A binder at this site on a Nocardia nitroreductase/quinone reductase family protein faces two kinds of chemistry: a helix with exposed aromatic and aliphatic side chains, and neighbouring loops and a strand bearing positive charges. Burying nonpolar surface is generally favorable, but taking a charge out of water is costly unless it finds a partner.

Target sequence: MVIITTTGAKSGRAITNPLVYLPDGDRIVLIASNGGADKHPAWYFNLLADPELTLEVGSETYRGKAELVADPERTALYDRMVERLPGFAEYRDKTSREIPVFAVYRTS

Starting antibody Fv, numbered sequentially along each chain: VH: QVQLVQSGAEVKKPGASVKVSCKASGYTSKYGFMNWVRQAPGQGLEWMGEIFLFDGTTYYDEKFQGRVTMTRDTSISTAYMELSRLRSDDTAVYYCARDILIKRILEAYWGQGTTVTVSS VL: DIQMTQSPSFLSASVGDRVTITCRASQSIDDELAWYQQKPEKAPKRLIYKASILDSGVPSRFSGSGSGTEFTLTISSLQPEDFATYYCQQYYDTVTTFGQGTKLEIK

A model of the two together, with the target as the first chain:
Amino acid sequence: MVIITTTGAKSGRAITNPLVYLPDGDRIVLIASNGGADKHPAWYFNLLADPELTLEVGSETYRGKAELVADPERTALYDRMVERLPGFAEYRDKTSREIPVFAVYRTS
Amino acid sequence: QVQLVQSGAEVKKPGASVKVSCKASGYTSKYGFMNWVRQAPGQGLEWMGEIFLFDGTTYYDEKFQGRVTMTRDTSISTAYMELSRLRSDDTAVYYCARDILIKRILEAYWGQGTTVTVSS
Amino acid sequence: DIQMTQSPSFLSASVGDRVTITCRASQSIDDELAWYQQKPEKAPKRLIYKASILDSGVPSRFSGSGSGTEFTLTISSLQPEDFATYYCQQYYDTVTTFGQGTKLEIK
């Protein structure tokens, strides 16, 4: 699990979200599934407006930068998350929206 | 500096549609919301809806659902609001408005307004 | 929708007066409230966001306070240029709403 702190796109304030993540080498992957709802989660808009965030993973806290992942890599990363947590297949099936995927790189 | 410049005043008959444009100049990010707000003569501000400029996701106030369509053309930094089946009580000034997050400082920008008159 | 109720709807005051305008939300909006000033035939201008943070260039005689459901805009010493209509706005919900406005007239 990761706890991310983003800057609210509408409020400008710090917004904290606990998320499931996919480890991927020296980056981590965040999937904006929102439990399969038809609307993007608020942190999707936040990260696009300001890609800098704080991450808490286990006992470590660090700064990162998020990048939106394009297809075909987006789909491949989603499929890897489904292998780890099969419930993500259900989220994808519940909605027609294209579920965004971010890769997060550590910056300090 | 950011400016939002809207299209000119419109006079319409009941039952027609109107499409108001809002062009951004200066620094603008496509990763933000354009809001549309109207104000009838002598009345307060009424939020109509918003569009996320990057992916075109829209949220409308229920009052306008089914009559309003918000779109954008990112290649010319322009957002649009179209209101159909106009009634006399749609006579108002229509504003586009945007909050831009720059280095965690939220700056507010408003267009000059577009007067739409629906003649009775 | 979250309803925003301003009071008073109309206020008459003299230059130099301290004036207070209140805004009540129908449910908690934390501190996600803005105050706008609108002069006749002009677009609204944001004065305050996050309930209490002044926008750049806004005179220090303006202040905001409150959280949850009760919010206050204060002008500590009214100036002639402060004649305007004032609106609160919540942006806590996806559907944003404005208060009905407070018209401030100078005596």
């Amino acid at each position: 699990m990761v706890i991310i702190t983003t800057t609210g796109a509408k409020s400008g304030r710090a917004i904290t979200n606990p998320l499931v993540y996919l480890p991927d080498g020296d980056r981590i992957v965040l999937i904006a599934s929102n439990g399969g709802a038809d609307k993007h989660p608020a942190w999707y808009f936040n990260l696009l407006a300001d890609p800098e965030l704080t991450l808490e993973v286990g006992s470590e806290t660090y700064r990162g930068k998020a990048e939106l992942v394009a297809d075909p890599e987006r789909t491949a990363l989603y499929d890897r998350m489904v292998e780890r947590l099969p419930g993500f297949a259900e989220y994808r099936d519940k909605t027609s929206r294209e579920i965004p995927v971010f890769a997060v790189y550590r910056t300090s | 500096q950011v400016q939002l410049v809207q299209s000119g005043a419109e006079v319409k008959k009941p039952g027609a549609s109107v499409k108001v444009s809002c062009k951004a100049s200066g620094y603008t990010s496509k990763y933000g919301f354009m809001n549309w707000v109207r104000q009838a003569p002598g009345q307060g501000l009424e939020w109509m809806g918003e569009i996320f400029l990057f992916d075109g996701t829209t949220y409308y106030d229920e009052k306008f659902q089914g009559r309003v369509t918000m779109t954008r053309d990112t290649s010319i930094s322009t957002a649009y609001m179209e209101l159909s089946r106009l009634r006399s009580d749609d006579t108002a000034v229509y504003y586009c408005a945007r909050d831009i997050l720059i280095k965690r400082i939220l700056e507010a920008y408003w267009g000059q307004g577009t007067t739409v008159t629906v003649s009775s | 929708d979250i309803q925003m109720t301003q009071s008073p709807s109309f206020l008459s005051a003299s230059v130099g007066d301290r004036v207070t305008i209140t805004c009540r939300a129908s449910q908690s909006i934390d501190d996600e409230l803005a105050w706008y000033q609108q002069k006749p035939e002009k677009a609204p201008k944001r004065l305050i966001y996050k309930a209490s943070i002044l926008d750049s260039g806004v005179p220090s005689r303006f202040s905001g306070s409150g959280s949850g459901t009760e919010f206050t805009l204060t002008i500590s010493s009214l100036q002639p240029e402060d004649f305007a209509t004032y609106y609160c706005q919540q942006y806590y919900d996806t559907v944003t709403t404005f208060g009905q406005g407070t018209k401030l007239e100078i005596k």

All structures and outcomes here were computed, not measured, and real binding may differ.

At the start, heavy-chain Y31, F33, F52 and F54 covered the target's Y44, F45, L48 and L68. Heavy-chain E50 paired with target K10, and light-chain E32 with target R13. Each variant was built on and compared with the baseline, the best design up to that point.

Heavy-chain Y31H + light-chain D30W ranked lower than the starting design. The tyrosine had rested against target L48, while the aspartate had no lasting partner. Histidine may have covered the leucine less well, but the variant could not be placed reliably on the target.

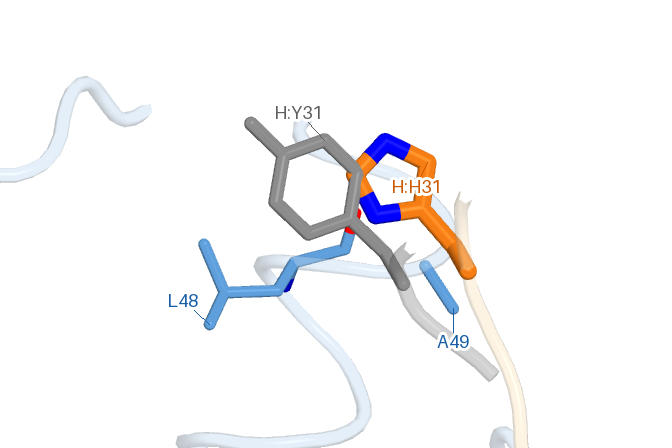
Heavy-chain Y31H is shown near target L48 and A49, with the old side chain gray, the new one orange and target residues blue. The close-ups each come from a single predicted structure, whose polar contacts are dashed; some don't hold up in repeat predictions, and the text doesn't count them.

Heavy-chain F54V + T57Q was predicted to diminish binding sharply. The phenylalanine had spanned target L48 and L68, and the threonine had grazed target H40. No trustworthy complex emerged, though valine was plausibly too short to replace the ring.

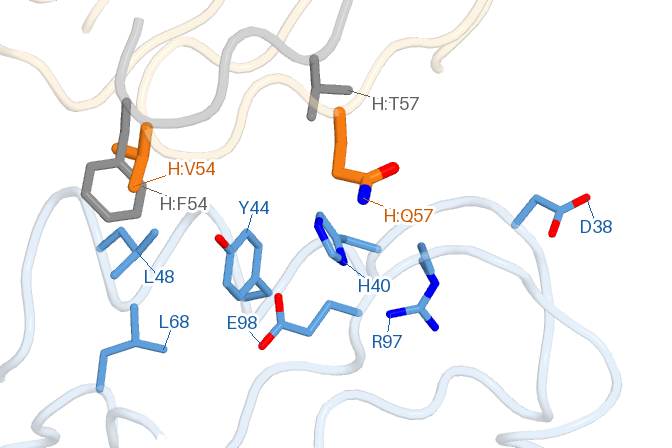
Heavy-chain F54V + T57Q is shown with target H40, Y44, L48 and L68.

Heavy-chain K30I + light-chain T96E came out ahead in the prediction and became the baseline. Heavy-chain position 30 engaged nothing consistently, before or after. Light-chain E96, however, formed a salt bridge to target K10 where threonine had lacked a partner. This second carboxylate on the lysine seemed the likelier source of the gain.

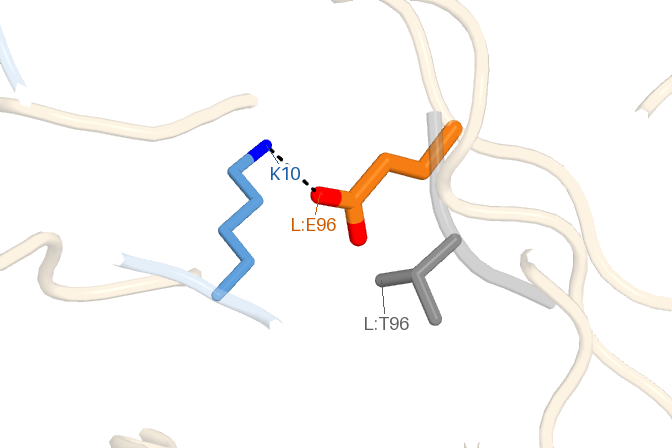
Light-chain T96E is shown beside target K10.

Heavy-chain E50K + F52M was expected to be a much weaker binder. It removed a salt bridge to target K10 and a ring lying against target F45 and L48. The new arrangement was uncertain, but repulsion between lysines and lost aromatic packing were both plausible causes.

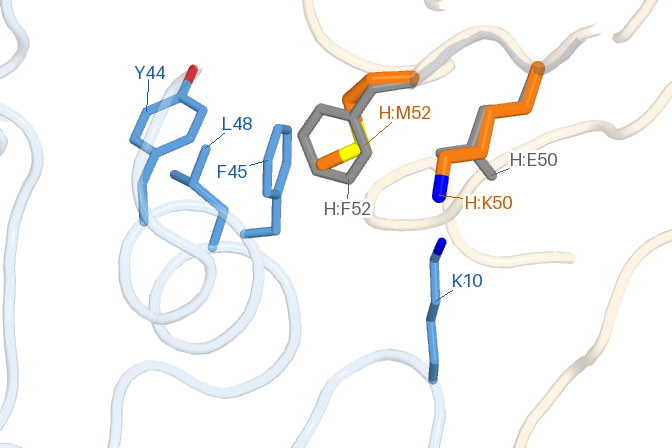
Heavy-chain E50K + F52M is overlaid on the earlier pose, with target K10, Y44, F45 and L48.

Heavy-chain G56A + light-chain E32D ranked higher, and both swaps were kept. Neither glycine nor alanine held onto the target. The glutamate had by then lost its steady contact, and the shorter aspartate only brushed target S11, so the contacts left this gain unexplained.

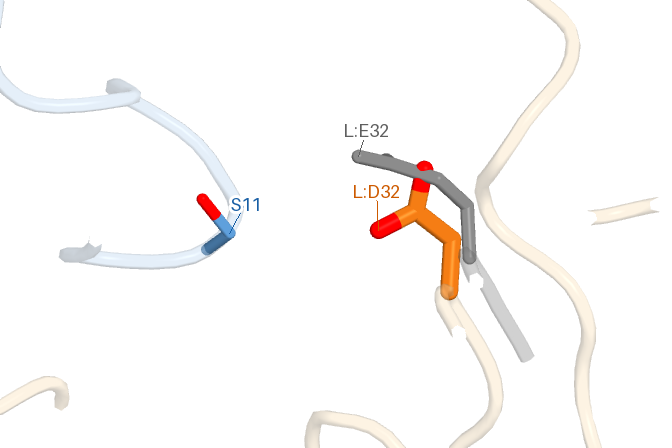
Light-chain E32D is shown near target S11.

Heavy-chain R104G + light-chain D30I was predicted to boost binding and was carried forward. The arginine had hydrogen-bonded to target T7 and paired with target D50, but sat close to the target's positive R63. Glycine gave up all three. The isoleucine settled against target R13, where aspartate had been idle, and heavy-chain D55 gained contacts with target H40 and Y44. Relieved repulsion, added packing or both may have helped.

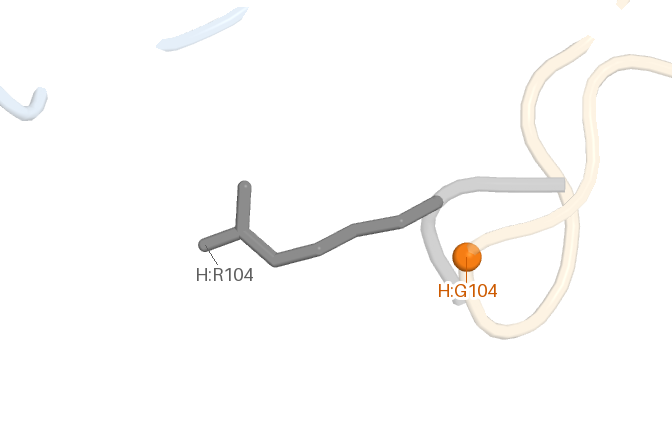
Heavy-chain R104G is shown with the old binder overlaid on the new pose and no target residue near enough to draw.

With heavy-chain Y31W + F52V, the design ranked far lower. Tryptophan lay against target A49 instead of L48. Valine reached only target F45, whereas phenylalanine had also met Y44 and L48, suggesting that coverage of the helix mattered.

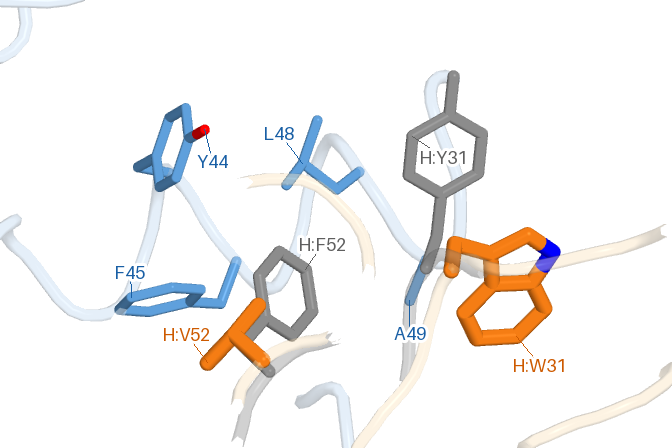
Heavy-chain Y31W + F52V is shown with target Y44, F45, L48 and A49.

Heavy-chain D55K + light-chain Y92E came out far behind in the prediction. The aspartate had hydrogen-bonded to target H40 and Y44, while lysine, whose charged amine cannot accept such bonds, merely skimmed Y44. Light-chain position 92 grazed target R13 either way, making the heavy-chain swap the stronger suspect.

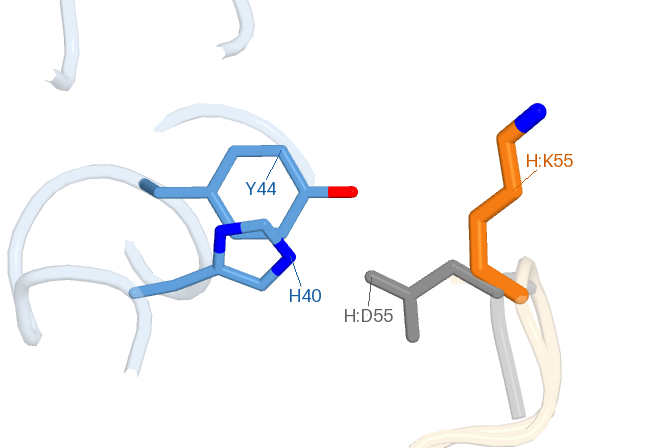
Heavy-chain D55K is shown beside target H40 and Y44.

A much weaker binder was expected from heavy-chain F52L + light-chain K50A. Leucine, like valine before it, kept target F45 but missed Y44 and L48, so being hydrophobic was apparently not enough. Alanine also gave up a hydrogen bond to the backbone of target S11, although it removed a positive charge near target R13.

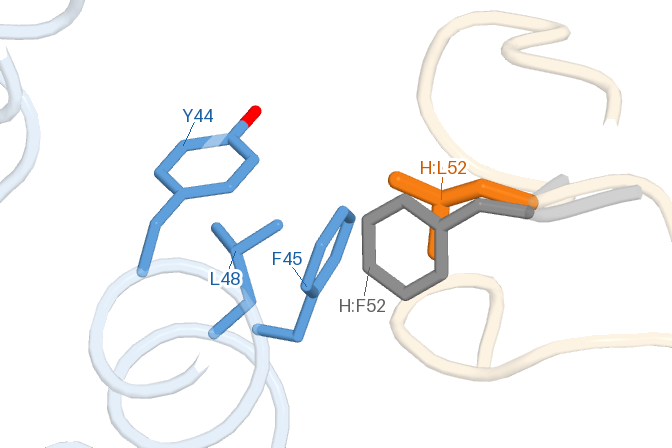
Heavy-chain F52L is shown with target Y44, F45 and L48.

Light-chain Y92W + E96D ranked lower. Both rings made only glancing contact with target R13, and aspartate preserved the salt bridge to target K10. Elsewhere, heavy-chain contacts with target H40 and Y44 were lost, perhaps because reaching the lysine with a shorter acid shifted the antibody.

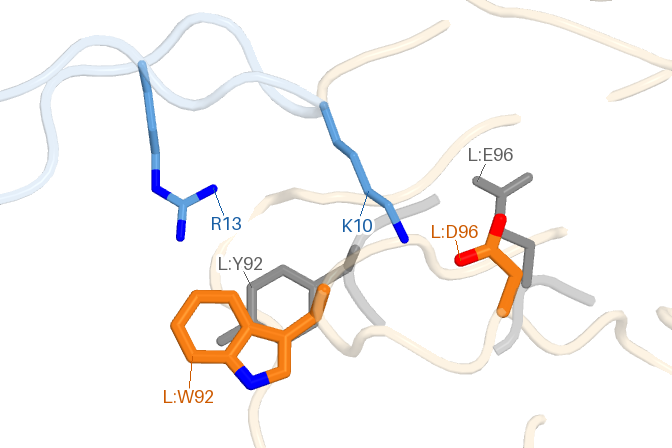
Light-chain Y92W + E96D is shown with target K10 and R13.

Heavy-chain Y59S + light-chain Y91Q was predicted to diminish binding. The heavy-chain ring had leaned on target K39 and F45, and the light-chain ring on target K10. Neither polar replacement kept a stable contact. Lysine has a long hydrocarbon stem, which these rings probably helped bury.

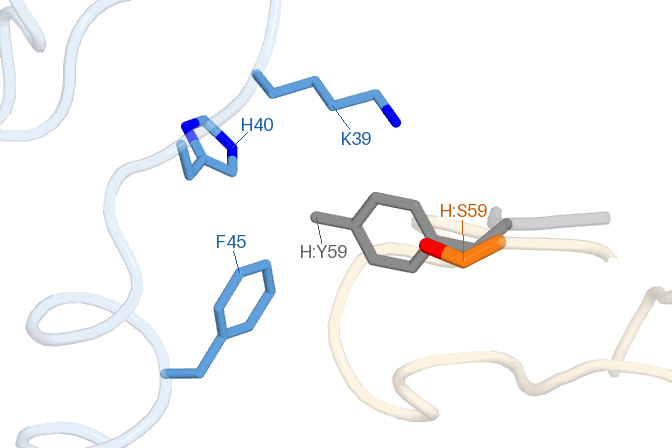
Heavy-chain Y59S is shown near target K39, H40 and F45.

Heavy-chain T57H + light-chain I30E fell far behind in the prediction. Threonine had fitted against target F45, whereas the bulkier histidine only brushed it and target D38, K39 and H40. Glutamate replaced packing against target R13 with a salt bridge, a reminder that a new ion pair need not mean a better design.

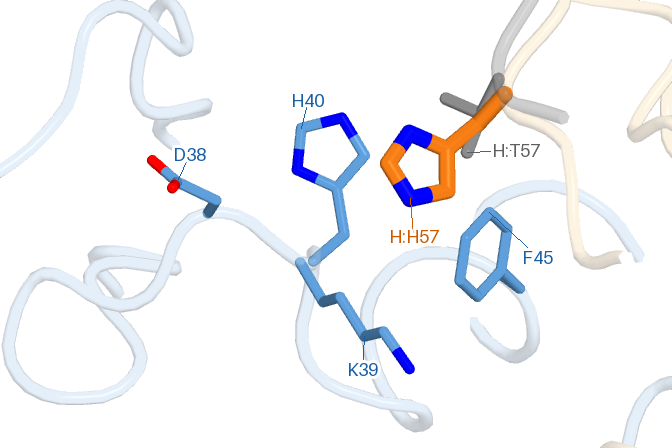
Heavy-chain T57H is shown with target D38, K39, H40 and F45.

Light-chain I30D + D32E, which restored two starting residues, ranked far lower. The first swap lost the packing against target R13. The second lost the salt bridge that light-chain D32 had by then formed with that arginine, and loosened contact with target S11. Placement of the acid seemed to matter more than total negative charge.

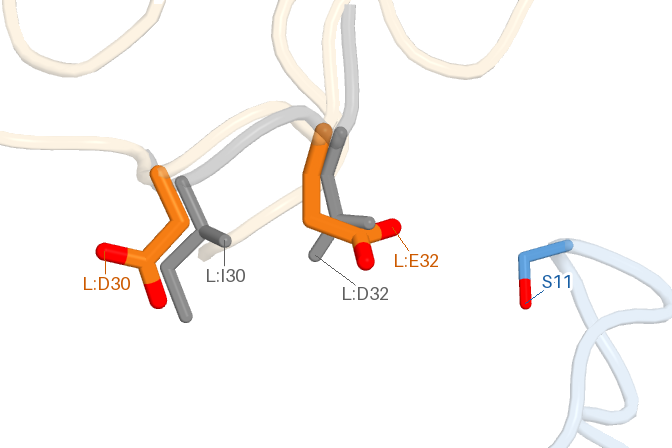
Light-chain I30D + D32E is shown near target S11, with the old binder overlaid on the new pose.

Heavy-chain E50Q + Y59M came out about level in the prediction, and the baseline stayed. Glutamine held target K10 by a hydrogen bond instead of a salt bridge, and methionine kept target K39 but not F45. A neutral partner may have sufficed because light-chain E96 still supplied a charge.

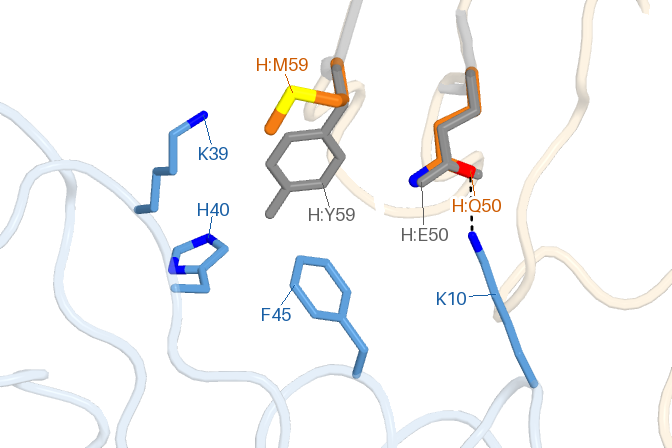
Heavy-chain E50Q + Y59M is shown with target K10, K39, H40 and F45.

Heavy-chain F54Y + light-chain E96D was expected to be a weaker binder. Tyrosine still covered target L48 and L68, and aspartate still paired with target K10, but other light-chain contacts with target S11 and R13 disappeared. A shift caused by the shorter acid was again possible, as was a cost from the added hydroxyl.

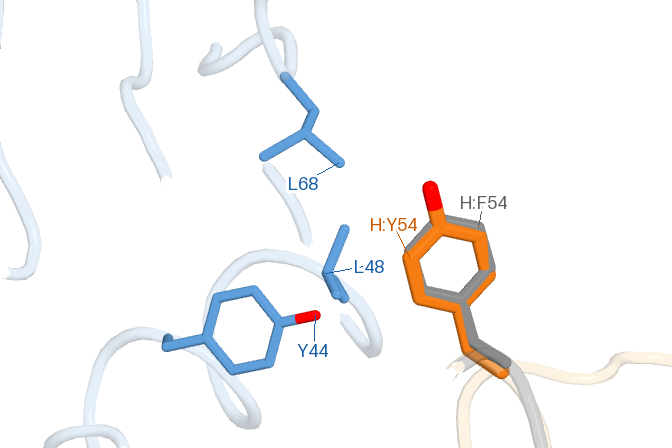
Heavy-chain F54Y is shown beside target Y44, L48 and L68.

Light-chain I29D + I30W ranked lower. Tryptophan lay against target R13 as isoleucine had, and position 29 had no stable target contact in either form. Because that position usually anchors the antibody loop, a charge there may have disturbed it. Light-chain K50 also lost its hydrogen bond to target S11.

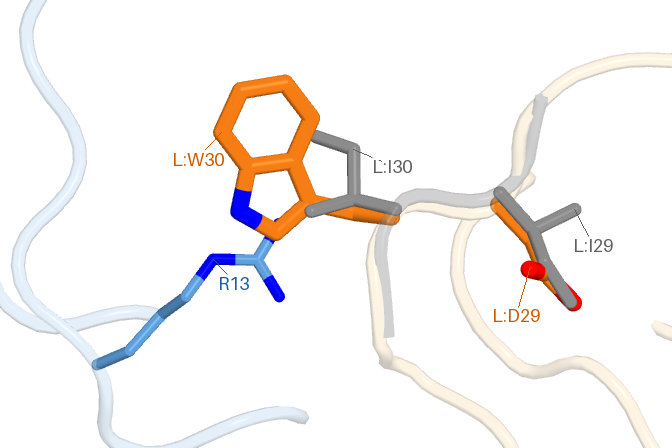
Light-chain I29D + I30W is shown near target R13, with the old binder overlaid on the new pose.

Heavy-chain F54L + light-chain I30E was predicted to diminish binding greatly. Leucine retained target L48 but fell short of L68, and this time glutamate found no steady hold on target R13. Packing was thus lost on both chains, which probably contributed to the drop.

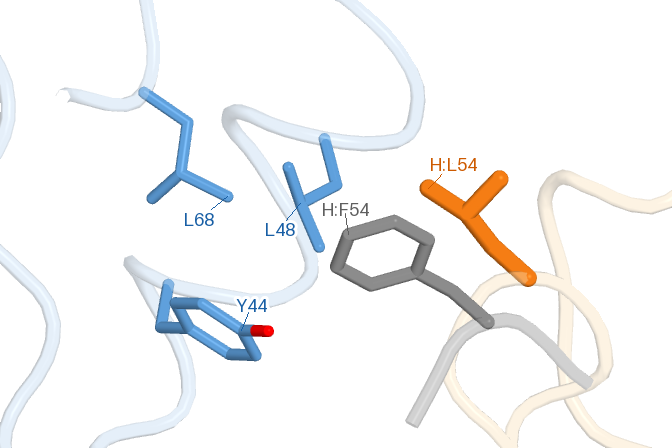
Heavy-chain F54L is shown with target Y44, L48 and L68.

The best design overall combined heavy-chain K30I + G56A + R104G with light-chain D30I + E32D + T96E. It ranked far higher than the start, and its interface was predicted with moderate confidence.

Final sequence: VH: QVQLVQSGAEVKKPGASVKVSCKASGYTSIYGFMNWVRQAPGQGLEWMGEIFLFDATTYYDEKFQGRVTMTRDTSISTAYMELSRLRSDDTAVYYCARDILIKGILEAYWGQGTTVTVSS VL: DIQMTQSPSFLSASVGDRVTITCRASQSIIDDLAWYQQKPEKAPKRLIYKASILDSGVPSRFSGSGSGTEFTLTISSLQPEDFATYYCQQYYDTVETFGQGTKLEIK

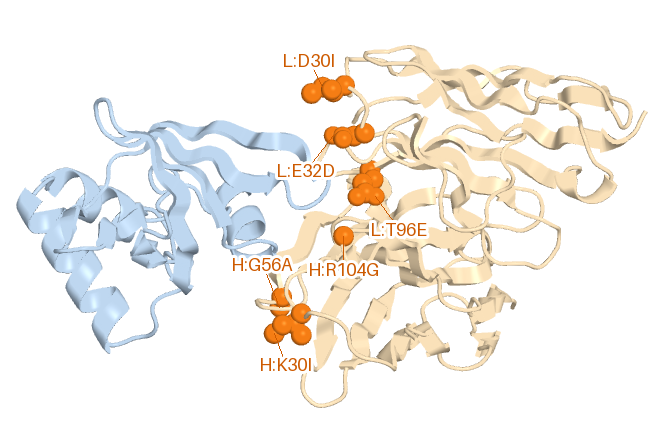
The final complex is shown with the target pale blue, the binder pale orange and side chains changed from the start as orange spheres.

Because swaps came in pairs, each position's preference remained an inference. Over target Y44, F45, L48 and L68, the predictions favored phenylalanines at heavy-chain 52 and 54, supported by heavy-chain Y31, F33 and a compact T57, with heavy-chain D55 hydrogen-bonding to target H40 and Y44. Around target K10, they favored glutamate at light-chain 96, a ring at light-chain 91 and an acid or amide at heavy-chain 50. At target R13, they favored isoleucine at light-chain 30 beside aspartates at 31 and 32. They disfavored non-aromatic residues at heavy-chain 52 and 54, lysine at heavy-chain 50 or 55, acids at light-chain 30, and changing the length of the acids at light-chain 32 and 96.